User: The target is Immunity protein 51 of a polymorphic toxin system, from Cocleimonas.

Target sequence: MSNNFDPCVIEKSPINGNFTLWLSEQEGIVEWLEQKHQHSQGNIWHGIIRAFYETRELSLSDYYIEPEGDVFVAYTKTESIANSMATVILELLEKKSLMLEMADYAEKHGYF

Starting nanobody, numbered sequentially: QVQLQESGGGLVQPGGSLRLSCAASGSIASFLGMGWYRQPPGKQREWVATITSGGRKIYADSVKGRFAISRDNAKNTVYLQMNDLKPEDTAVYYCNALDDYGESWGQGTQVTVSS

All structures and binding effects here are computed, not measured.

If Ser53Tyr and Asp99Ile were made, would binding suffer?

Model: Yes, predicted binding would suffer badly. In CDR2, Ser53 hydrogen-bonds to target Glu91. Tyrosine only grazes Glu91 and Lys95, although the backbone of binder Gly54 picks up a bond to Glu91. CDR3 position 99 brushes target Leu58 either way. The lost serine bond may matter, but the swaps come together. The starting design remains the template.

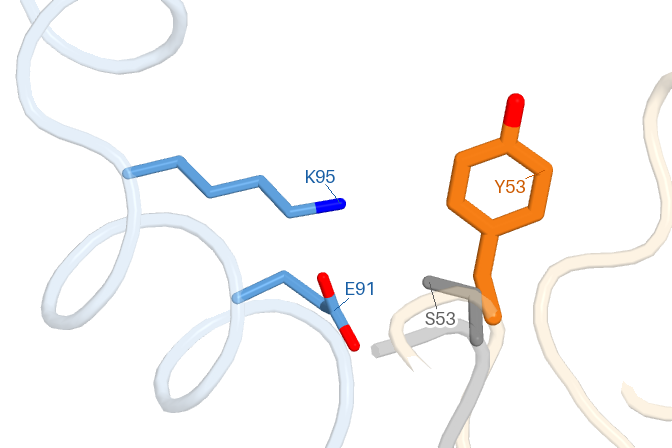
Ser53Tyr near target Glu91 and Lys95, with the old side chain gray, the new one orange and target residues blue. The close-ups each come from a single predicted structure, whose polar contacts are dashed; the description keeps to bonds found in a majority of the models.

User: Does Asp99Gly alone weaken or strengthen binding?

Model: It strengthens predicted binding, and this design becomes the template. Glycine, like aspartate, only skims target Leu58, so the contacts don't explain the gain.

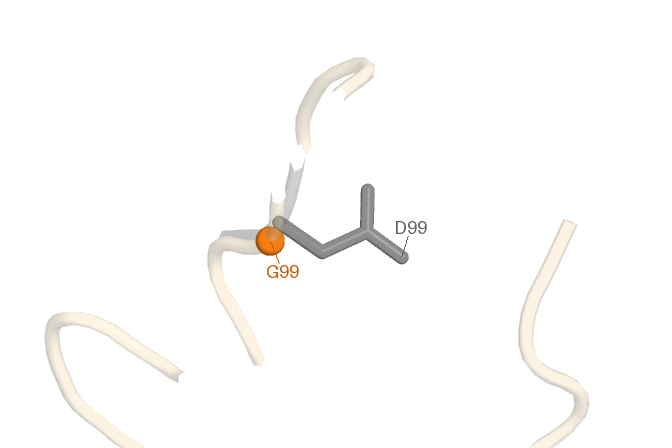
Asp99Gly, with no target residue close enough to draw.

User: Predict the consequence of Tyr101Asp for target engagement.

Model: Probably no change, so the template stays. CDR3 loses Tyr101's hydrogen bond to target Glu57, and binder Asp100 ends up near that like charge. Binder Leu32 gains packing against target Tyr53 and Val88, which may compensate.

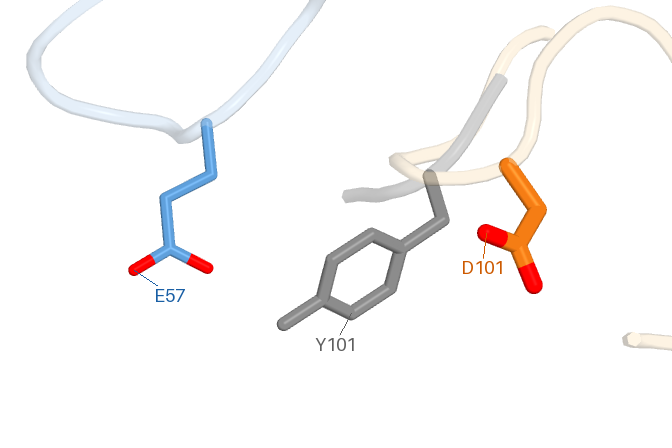
Tyr101Asp near target Glu57.

User: Are Leu32Tyr and Glu103Ser likely to hurt the interaction?

Model: No, they should help, and both enter the template. In CDR1, Leu32 packs against target Phe52 and Leu58. Tyrosine keeps Phe52, reaches Glu91 and hydrogen-bonds to target Arg56, plausibly because a ring with a hydroxyl suits this partly greasy, partly charged patch. In CDR3, Ser103 gives up glutamate's contacts with target Ser80 and Ile81 and just brushes Ser84. Other contacts shift too, so neither swap gets sole credit.

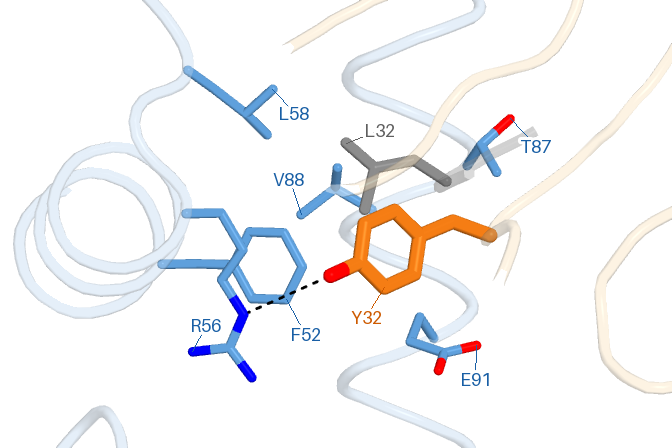
Leu32Tyr among target Phe52, Arg56, Leu58, Thr87, Val88 and Glu91.

User: If Tyr101Phe were made, would binding suffer?

Model: No, it is predicted to hold steady, and the template is unchanged. Both rings lie against target Glu57, and both residues bond backbone to backbone with target Arg56, so the hydroxyl seems dispensable.

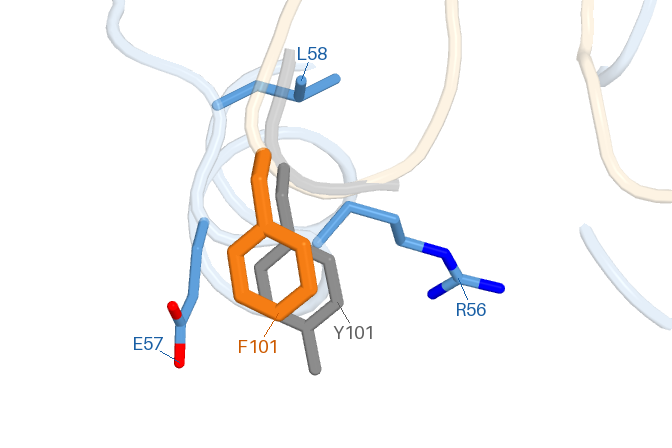
Tyr101Phe beside target Arg56, Glu57 and Leu58.

User: Does Ser30Asp weaken or strengthen binding?

Model: Neither; predicted binding is steady. This CDR1 position has no lasting target contact as serine or aspartate. The template keeps serine.

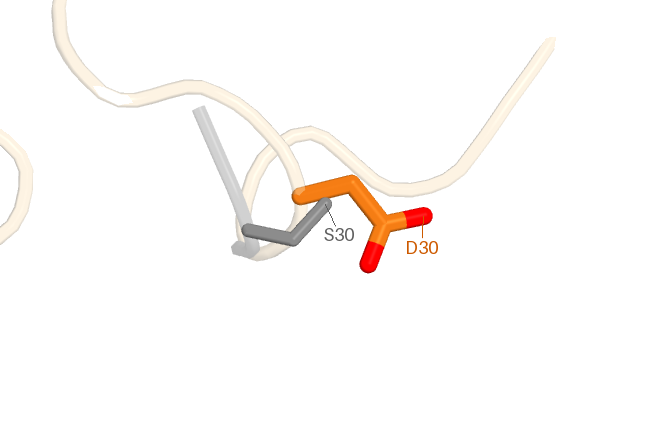
Ser30Asp, with no target residue within drawing range.

User: Predict the consequence of Gly102Leu for target engagement.

Model: Probably much weaker engagement, so the swap is dropped. Gly102 in CDR3 lightly touches target Leu58, and with leucine no reliable binding pose emerges. The loop may lack room for a side chain there, or need a backbone shape that glycine adopts most easily.

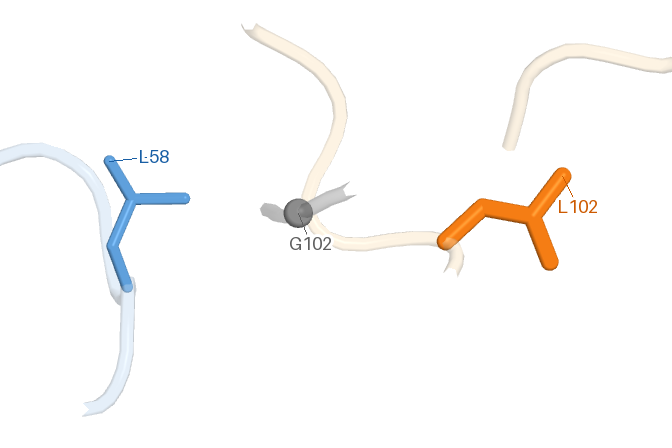
Gly102Leu overlaid on the template's pose, near target Leu58.

User: Are Arg56Trp and Gly99Leu in the binder likely to hurt the interaction?

Model: Yes, they likely hurt it severely, and neither is kept. CDR2's Arg56 hydrogen-bonds to the backbone of target Asn4 and Asp6, which a rigid tryptophan may struggle to reproduce. Leucine also adds bulk where Gly99 grazes target Leu58. The variant has no dependable pose, and either swap could be responsible.

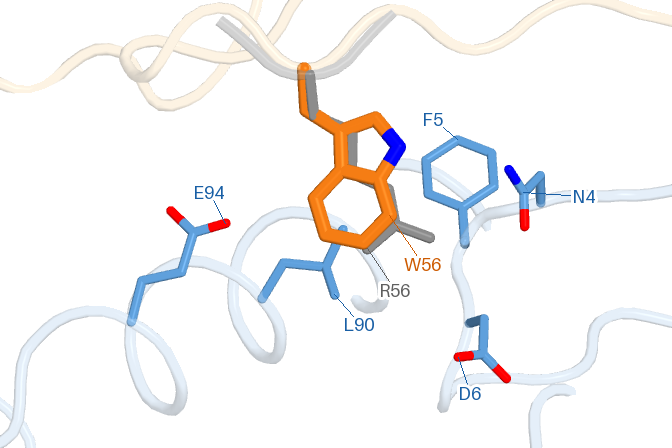
Binder Arg56Trp overlaid on the template's pose, near target Asn4, Phe5, Asp6, Leu90 and Glu94.

User: If Tyr59Glu and Gly102Arg were made, would binding suffer?

Model: Yes, predicted binding would fall sharply, so the template stands. CDR2's Tyr59 has no steady target contact in this template, while Gly102 skims target Leu58. The variant cannot be placed with confidence. The earlier leucine result makes losing Gly102 the likelier cause, though Glu59 may contribute.

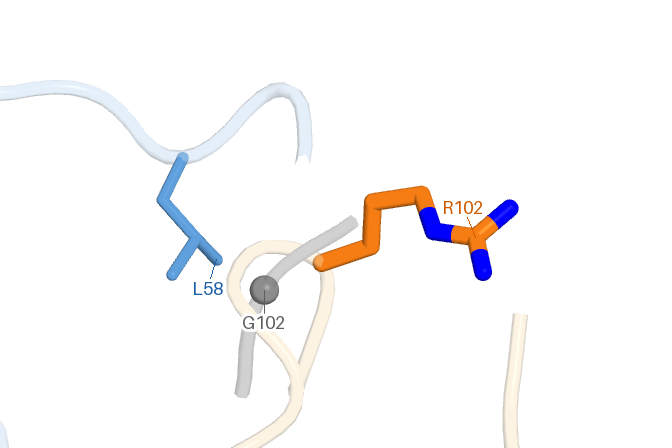
Gly102Arg overlaid on the template's pose, near target Leu58.

User: Do Ile58Leu and Gly99Asp weaken or strengthen binding?

Model: They strengthen predicted binding, giving a new template. In CDR2, Ile58 packs against target Asn4 and Phe5, whereas leucine keeps only Phe5. The restored Asp99 still just brushes target Leu58. Binder Tyr59 and Asp100 gain backbone hydrogen bonds to target Asn4 and Glu57, while binder Arg56 loses its bond to Asn4 and Tyr101 its bond to target Arg56. Since removing Asp99 helps in the earlier template, its effect may depend on context, or leucine may outweigh it.

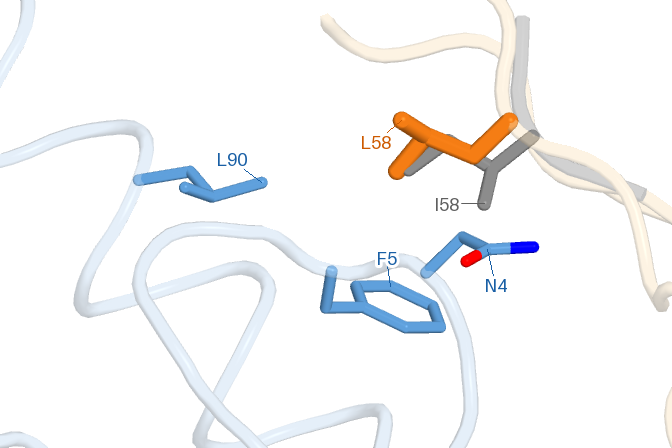
Ile58Leu beside target Asn4, Phe5 and Leu90.

User: Predict the consequence of binder swaps Thr52Phe and Leu58Pro for target engagement.

Model: Probably weaker engagement, so neither carries forward. CDR2's Thr52 only grazes target Leu90 and Glu94, while phenylalanine packs against Phe5, Thr87 and Leu90. However, Pro58 leaves Phe5 for Asn4, and binder Thr50 loses Phe5 too. Proline may distort the strand, or the new ring may displace its neighbors.

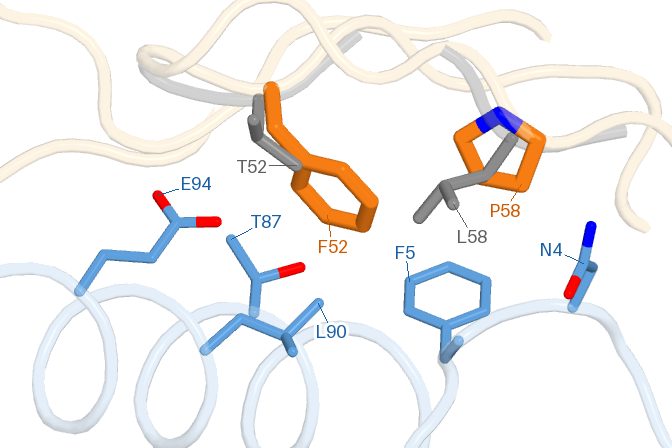
Binder Thr52Phe and Leu58Pro near target Asn4, Phe5, Thr87, Leu90 and Glu94.

User: Is Ser30Asp likely to hurt the interaction in this template?

Model: No, it probably stays the same, and serine remains. Position 30 again makes no steady contact. Binder Tyr59 loses its backbone bond to target Asn4 at no apparent cost.

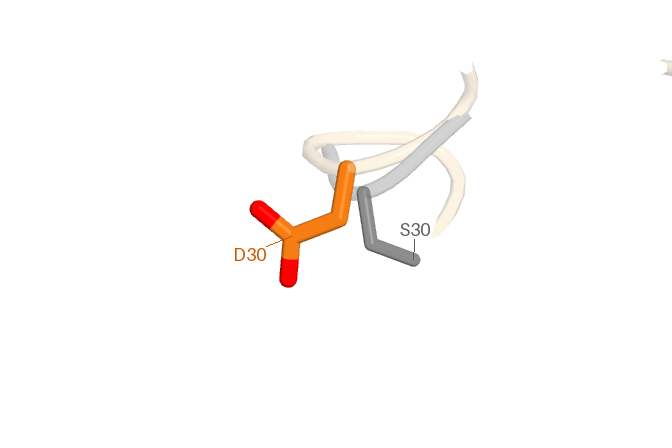
Ser30Asp, with no target residue near enough to show.

User: If Gly54Tyr and Leu98His were made, would binding suffer?

Model: Yes, predicted binding would suffer greatly, and both are discarded. CDR3's Leu98 rests on the target helix at Ser84 and Thr87, while CDR2's Gly54 skims Glu94. No trustworthy pose remains. Histidine may fit that helix poorly, or tyrosine may disrupt the CDR2 turn.

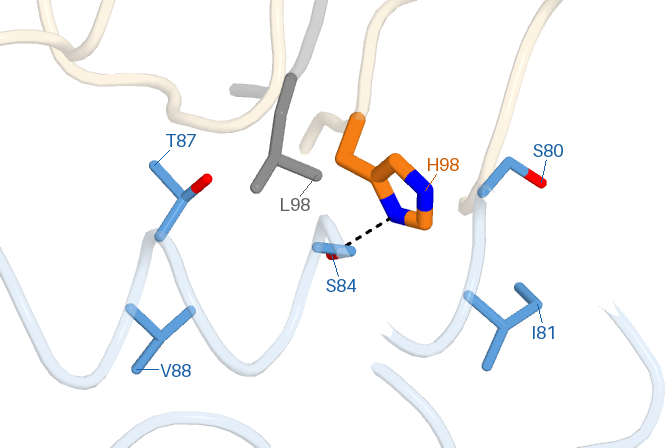
Leu98His overlaid on the template's pose, near target Ser80, Ile81, Ser84, Thr87 and Val88.

User: Do Tyr59Thr and Asp99Val weaken or strengthen binding?

Model: They weaken predicted binding, so the template holds. Thr59 lacks tyrosine's backbone bond to target Asn4, and Val99 still only brushes target Leu58. Binder Asp100 loses its salt bridge to target Arg56 and backbone bond to Glu57. Binder Tyr32 loses Glu91, although it and Tyr101 gain contacts with target Arg56. The Asn4 bond seems expendable with Ser30Asp, which makes the CDR3 shift a likelier explanation.

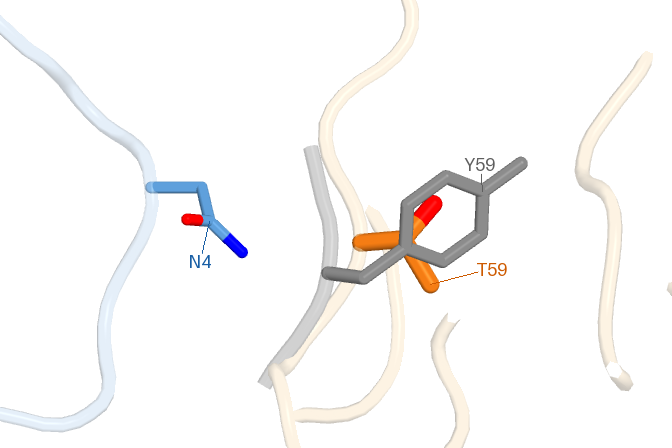
Tyr59Thr near target Asn4.

User: Predict the consequence of Leu98Ile and Asp100Glu for target engagement.

Model: Probably far weaker engagement, and neither is adopted. Leu98 packs against target Ser84 and Thr87, while Asp100 pairs with target Arg56 and bonds to Glu57's backbone. Both swaps preserve chemistry, yet no convincing pose results, suggesting that branching at 98, length at 100, or both matter.

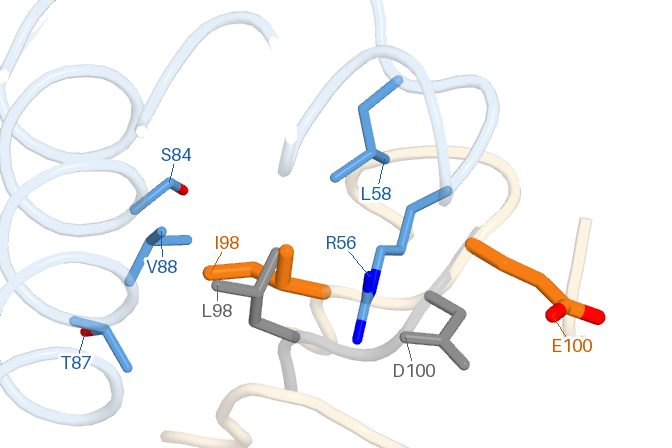
Asp100Glu and Leu98Ile overlaid on the template's pose, near target Arg56, Leu58, Ser84, Thr87 and Val88.

User: Are binder swaps Arg56Lys and Leu58Met likely to hurt the interaction?

Model: No, it probably stays the same, as does the template. Lysine keeps the hydrogen bond to target Asp6's backbone, and methionine keeps Phe5 while reaching Leu90. Binder Tyr59's bond to Asn4 disappears. Similar side chains seem tolerated here.

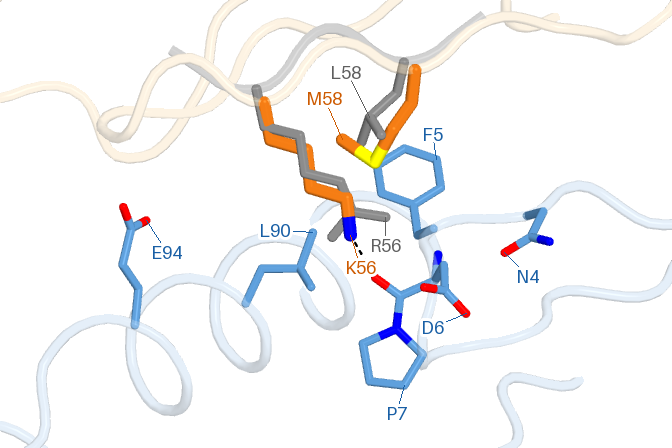
Binder Arg56Lys and Leu58Met near target Asn4, Phe5, Asp6, Pro7, Leu90 and Glu94.

User: Which design is best overall?

Model: The template with Leu32Tyr, Ile58Leu and Glu103Ser, and position 99 back to aspartate. It is predicted to bind far better than the start, with a confidently modelled interface.

Its sequence: QVQLQESGGGLVQPGGSLRLSCAASGSIASFYGMGWYRQPPGKQREWVATITSGGRKLYADSVKGRFAISRDNAKNTVYLQMNDLKPEDTAVYYCNALDDYGSSWGQGTQVTVSS

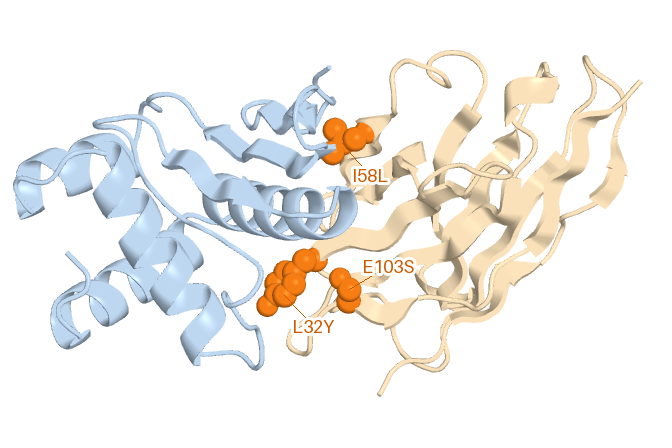
The final complex, with the target pale blue, the binder pale orange and side chains that differ from the start as orange spheres.

User: What does this target want from a binder?

Model: The predictions favor Tyr32 against target Phe52, Glu91 and Arg56, together with Ser103 bonding to target Ser84. In CDR2, they favor Ser53 bonding to target Glu91, arginine or lysine at 56 reaching Asp6's backbone, and leucine or methionine at 58 on Phe5. In CDR3, they favor Leu98 on the target helix, Asp100 paired with target Arg56, and glycine at 102.

The framework contacts, untested by swaps, include Tyr37 and Trp105 on target Ser80, and Trp47 on Phe5 and Glu79. Binder positions 30 and 101 tolerate the changes tried.

The clearest thing to avoid is a large side chain at 102. On evidence from paired swaps only, the predictions also discourage replacing Leu98 or Asp100, aromatic bulk at 52, 53, 54 or 56, proline at 58, and greasy residues at 99.